Client: The target is the protein component of ribonuclease P from Pseudomonadota.

Target sequence: MISSDSSHQQRLRPSQRMHSARDFSACMQNGRRLNGALFRICVRFSSDPETPETPLARIGFAISRKVDKRAVVRNRLKRIAREMFRQHSDLLAGDYVVMAKTEAASADGQALRADLQRLLQRLSR

Starting nanobody, numbered sequentially: QVQLQESGGGLVQAGGSLRLSCAASGSTGSISAGTWYRQAPGKQREWVATMTKVSYLLYASSVEGRFTLSRDNAKNTVYLQMNSLKPEDTAVYYCNLYINSRNYWGQGTQVTVSS

Consultant: Every structure and every effect on binding here is a model's prediction, and none is a measurement.

Client: What happens in the first round, with the binder's Ser32 to Lys?

Consultant: Computed binding goes down sharply. Either side chain at this CDR1 position only grazes the target's Arg125, while the binder's Trp47 loses contact with the target's Arg32. A long, positive side chain may be unwelcome beside arginine. The starting design remains the current lead.

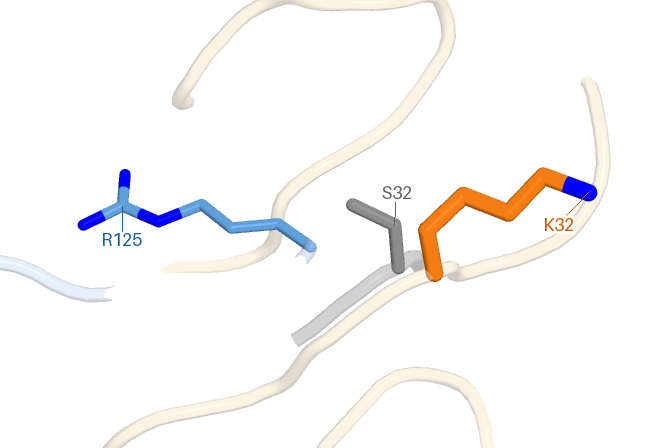
Ser32 to Lys beside the target's Arg125, with the old side chain gray, the new one orange and target residues blue. Only one of the repeated predictions is pictured each time, with dashes for its possible hydrogen bonds; some don't hold up in repeat predictions, and the text doesn't count them.

Client: And next door, Ala33 to Ser?

Consultant: That ranks higher and becomes the current lead. Serine rests against the target's Arg125 as alanine did, and the binder's Ser32 gains a hydrogen bond to that arginine's backbone. A small polar residue may help settle the loop there.

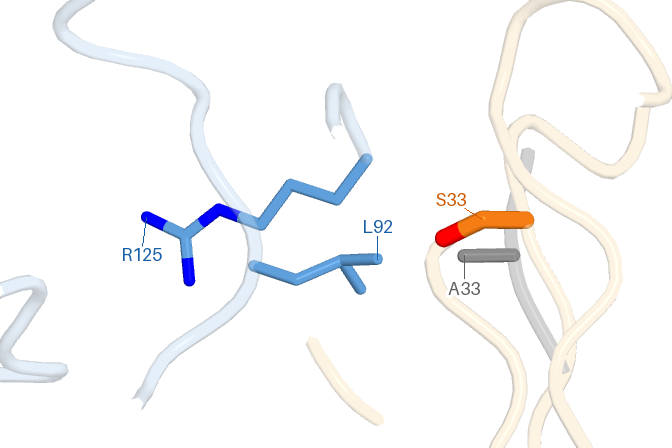
Ala33 to Ser, with the target's Leu92 and Arg125.

Client: How does Tyr56 to Pro fare in CDR2?

Consultant: Predicted affinity decreases greatly, so we keep tyrosine. It lies against the target's Leu34 and Arg122, whereas proline reaches only Arg122. The binder's Arg45 gains contact with the target's Ser47, but Ser32 loses its hydrogen bond, and Lys53 loses both its salt bridge to the target's Asp90 and its backbone hydrogen bond to Ser124. Proline's constrained backbone probably distorts the loop.

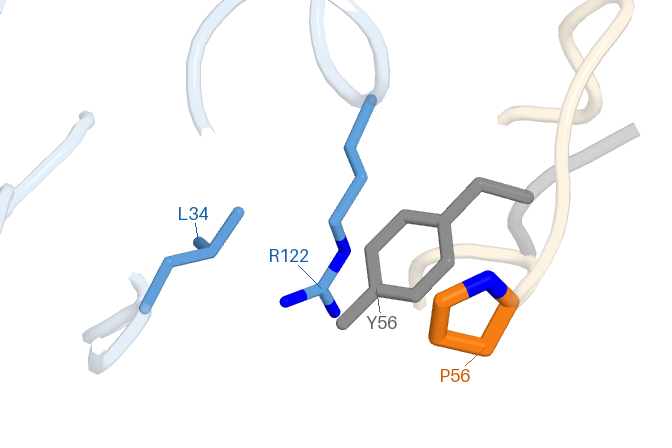
Tyr56 to Pro, with the target's Leu34 and Arg122.

Client: What about Leu58 to Phe, also in CDR2?

Consultant: This substitution is expected to enhance affinity, and it joins Ser33 in the current lead. Leucine touches the target's Phe45, while phenylalanine also reaches Arg32, Leu34 and Leu123. The broader ring seems to cover a largely hydrophobic patch between the target's strands and helix. The binder's Tyr56 gives up its contact with Leu34, and the backbone of Trp47 gains a hydrogen bond to the target's Ser47.

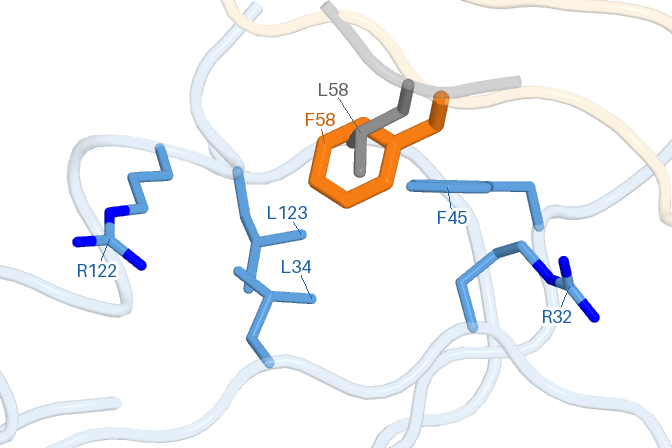
Leu58 to Phe, with the target's Arg32, Leu34, Phe45, Arg122 and Leu123.

Client: In the same loop, what does Thr52 to Ser do?

Consultant: Computed binding goes up, and Ser52 is carried forward. Threonine presses against the target's Leu92 and Arg122 and hydrogen-bonds to the Arg122 backbone. Serine keeps only the hydrogen bond, so dropping the methyl group may relieve crowding. In CDR3, the binder's Asn103 also gains a hydrogen bond to the target's Glu50.

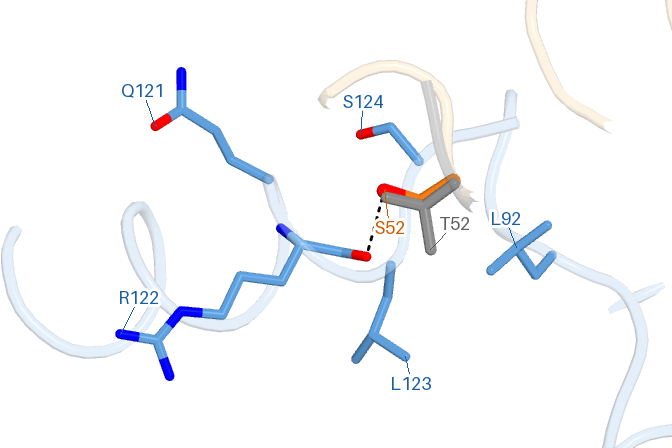
Thr52 to Ser, with the target's Leu92 and residues Gln121 through Ser124.

Client: Suppose we now reverse the earlier substitution, with Ser33 to Ala?

Consultant: It ranks about level, and we keep serine. Alanine still meets the target's Arg125, although Ser32 loses its hydrogen bond there and Asn103 no longer nestles against the target's Glu50. Serine's earlier advantage does not show in this background, and the contacts don't say why.

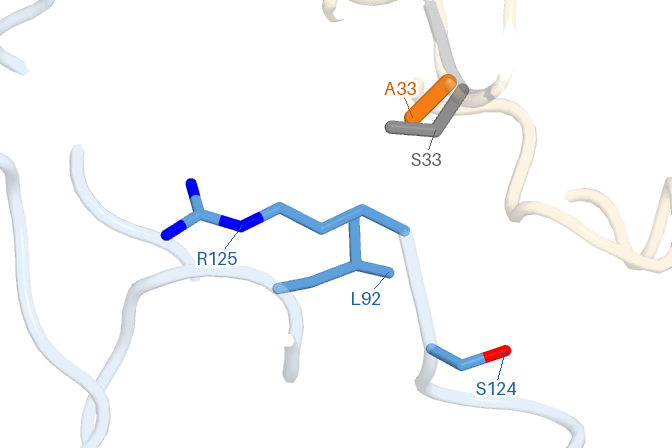
Ser33 to Ala, with the target's Leu92, Ser124 and Arg125.

Client: What does a larger ring do, Tyr56 to Trp?

Consultant: Predicted affinity is essentially unchanged, as is the current lead. Both rings lean on the target's Arg122, and the extra aromatic surface finds no new partner.

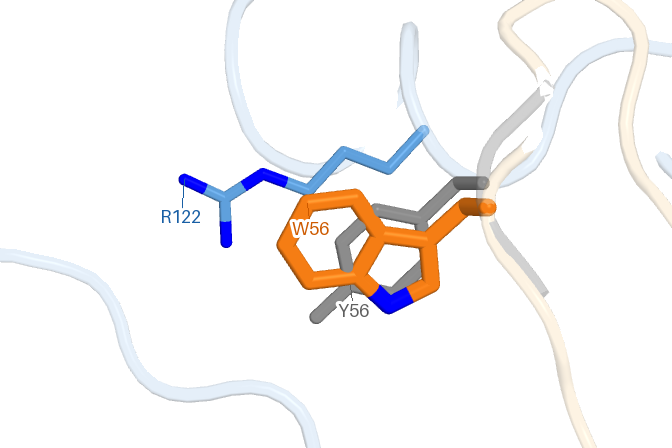
Tyr56 to Trp, with the target's Arg122.

Client: And Val54 to Glu, nearby in CDR2?

Consultant: Computed binding holds steady, so valine stays. It touches the target's Arg122, whereas glutamate only brushes Gln121 and forms no salt bridge. The binder's Arg45 also loses a hydrogen bond to the backbone of the target's Ser47. Valine's contact appears dispensable.

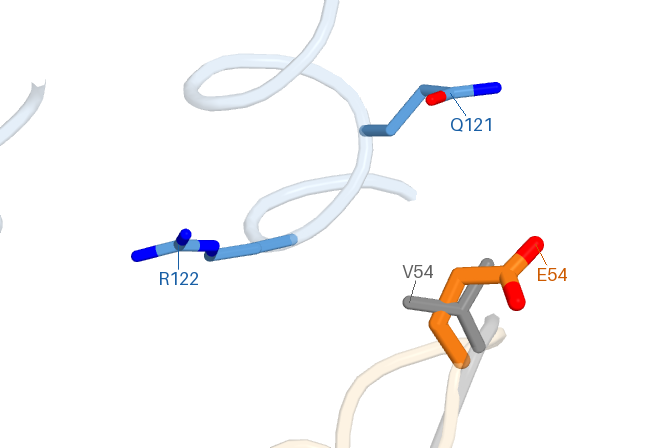
Val54 to Glu, with the target's Gln121 and Arg122.

Client: What about the same charge through Tyr56 to Glu?

Consultant: The design ranks much the same and is not adopted. Glutamate keeps the contact with the target's Arg122 and adds a salt bridge, while Asn103 loses its close fit against the target's Glu50. The charge pair may only repay the cost of stripping water from both partners.

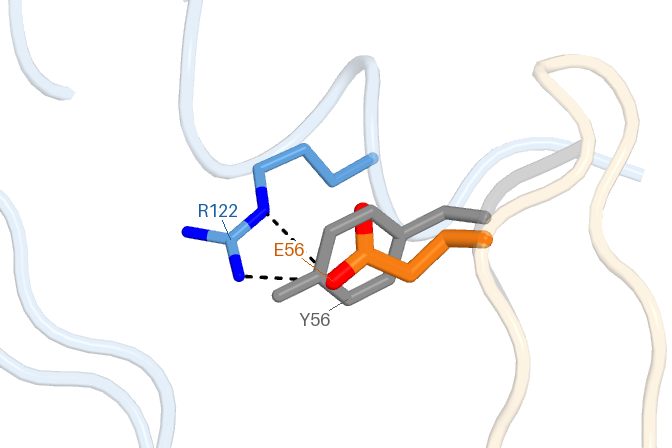
Tyr56 to Glu, with the target's Arg122.

Client: Back in CDR1, how does Ser33 to Leu do?

Consultant: It is expected to reduce affinity substantially, so serine stays. Leucine contacts the target's Phe45 and Leu92 in place of Arg125, and the binder shifts position. Its Tyr37 gains hydrogen bonds to the target's Ser47 and Asp48, but Trp47 leaves Phe45, Thr50 leaves Leu92, and Ser32 loses its hydrogen bond. Leucine seems too bulky to fit without displacing other contacts.

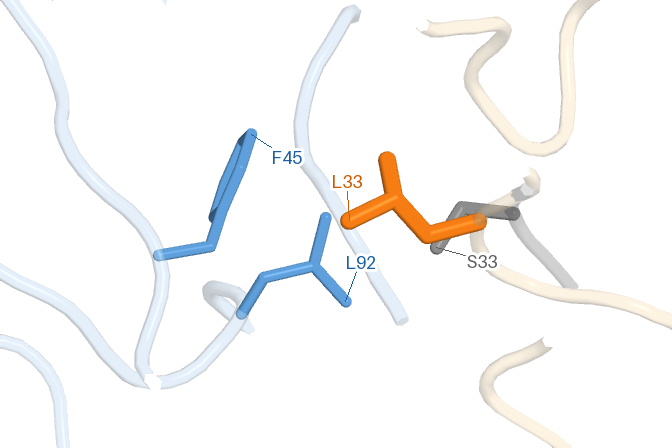
Ser33 to Leu, with the target's Phe45 and Leu92 and the earlier binder overlaid on the variant's pose.

Client: What comes of Tyr56 to Ser?

Consultant: Predicted affinity hardly moves, and the current lead stands. Even serine still touches the target's Arg122. Since tryptophan and glutamate are tolerated too, the earlier trouble with proline more likely reflects backbone shape than the missing ring.

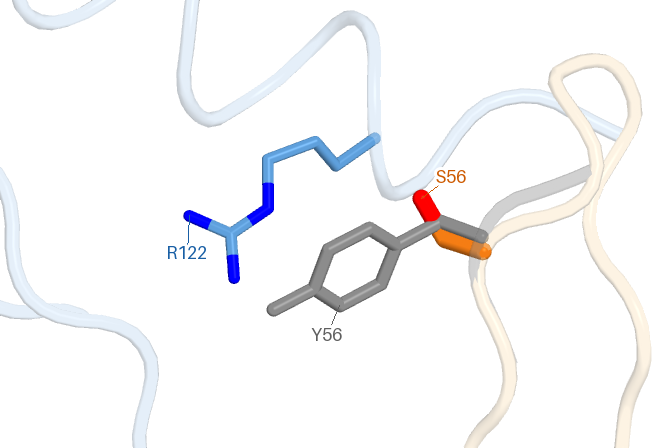
Tyr56 to Ser, with the target's Arg122.

Client: And Ser33 to Thr?

Consultant: Computed binding stays about where it is, and we retain serine. Threonine also sits against the target's Arg125, but Ser32 loses its hydrogen bond, as it does with alanine. That bond therefore looks optional, and small size seems to matter more at position 33.

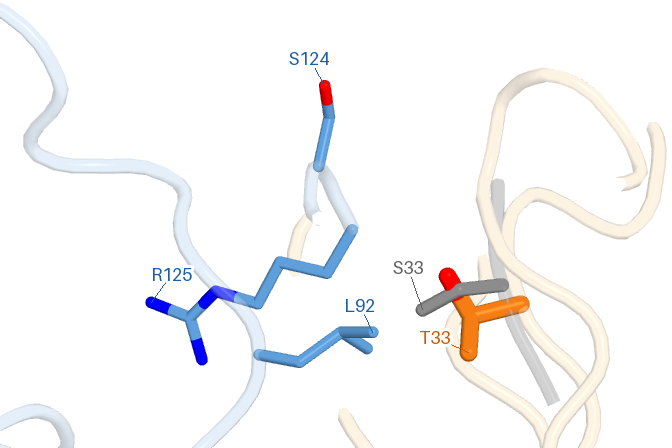
Ser33 to Thr, with the target's Leu92, Ser124 and Arg125.

Client: How about Tyr59 to His, at the end of CDR2?

Consultant: It ranks alongside the current lead without replacing it. Tyrosine makes only glancing contact with the target's Arg32, while histidine hydrogen-bonds to it through the binder's backbone. That bond needs no particular side chain and brings no evident gain.

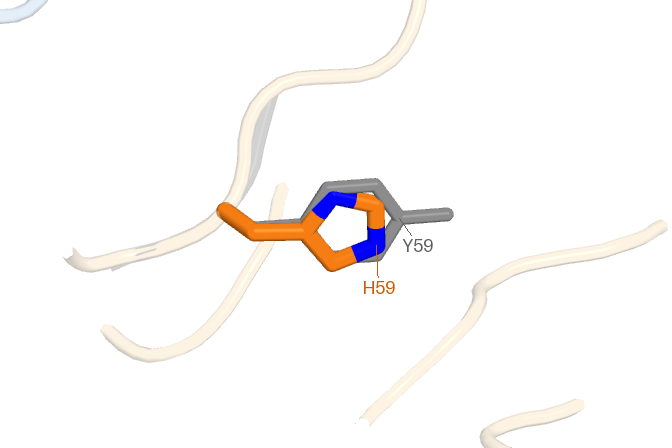
Tyr59 to His, with no target residue near enough to be drawn.

Client: In CDR3, what does Asn103 to His give?

Consultant: No real change in affinity is expected, so asparagine stays. It both touches and hydrogen-bonds to the target's Glu50. Histidine still touches Glu50 but hydrogen-bonds to Arg125 instead, apparently an even trade between polar partners.

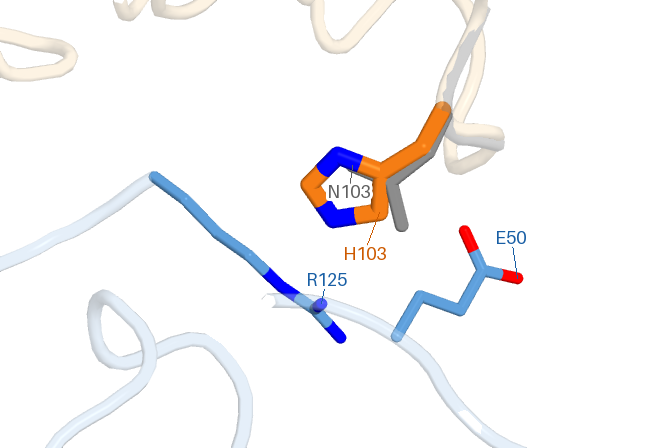
Asn103 to His, with the target's Glu50 and Arg125.

Client: What happens with Tyr59 to Gly?

Consultant: The design ranks far lower and is dropped. Glycine gives up tyrosine's faint contact with the target's Arg32, and the effects spread. The binder's Phe58 loses Arg32, Tyr56 loses Arg122, and Tyr37 moves from the target's Pro49 to Ser46, while Arg45 gains contact with Ser47. Since histidine is tolerated, a ring here may brace the binder's own structure, which flexible glycine cannot do.

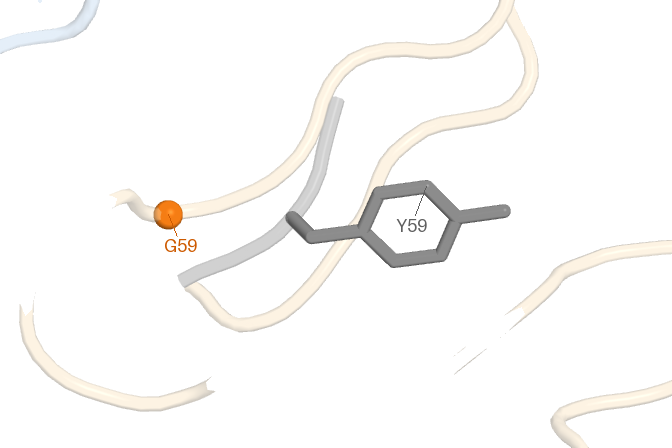
Tyr59 to Gly, with no target residue near enough to be drawn.

Client: And Ser52 to Tyr?

Consultant: Predicted affinity decreases steeply, and serine stays. Serine hydrogen-bonds to the backbone of the target's Arg122, but with tyrosine the binder cannot be placed reliably, so there are no new contacts to interpret. Given that serine also outranks threonine, the likely explanation is lack of room.

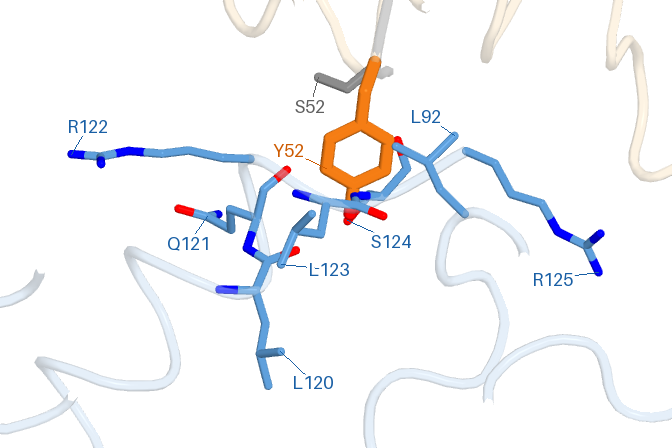
Ser52 to Tyr overlaid on the earlier design's pose, with the target's Leu92 and residues Leu120 through Arg125.

Client: Which design comes out best overall?

Consultant: The one carrying Ala33 to Ser, Thr52 to Ser and Leu58 to Phe. It ranks far higher than the start, and its interface is predicted with confidence.

Final sequence: QVQLQESGGGLVQAGGSLRLSCAASGSTGSISSGTWYRQAPGKQREWVATMSKVSYLFYASSVEGRFTLSRDNAKNTVYLQMNSLKPEDTAVYYCNLYINSRNYWGQGTQVTVSS

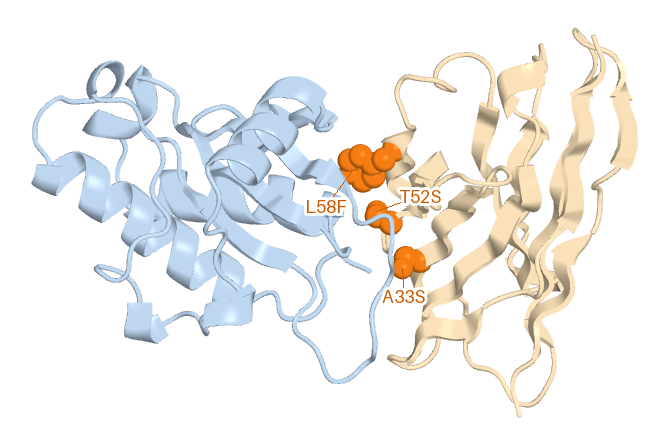
The whole final complex, with the target pale blue, the binder pale orange and the substituted side chains as orange spheres.

Client: So what does this target want from a binder?

Consultant: The predictions favor an aromatic ring at binder position 58, covering the target's Arg32, Leu34, Phe45, Leu92 and Leu123. Against the target's C-terminal end they favor small residues: serine at 52, bonding to the Arg122 backbone, and serine, alanine or threonine at 33, beside Arg125.

Other modelled contacts are untested by substitution. The binder's Lys53 and Tyr98 meet the target's Arg125, Thr50 meets Leu92, Trp47 meets Arg32 and Phe45, and Glu64 pairs with Arg32. The binder's Tyr37, Arg45 and Trp105 hold the target's loop from Ser47 to Pro49.

Binder positions 54, 56 and 103 allow some variety, though an added salt bridge or a swapped hydrogen bond brings no predicted gain. The predictions favor keeping a ring at 59, and avoiding glycine there, lysine at 32, proline at 56 and bulky side chains at 33 or 52.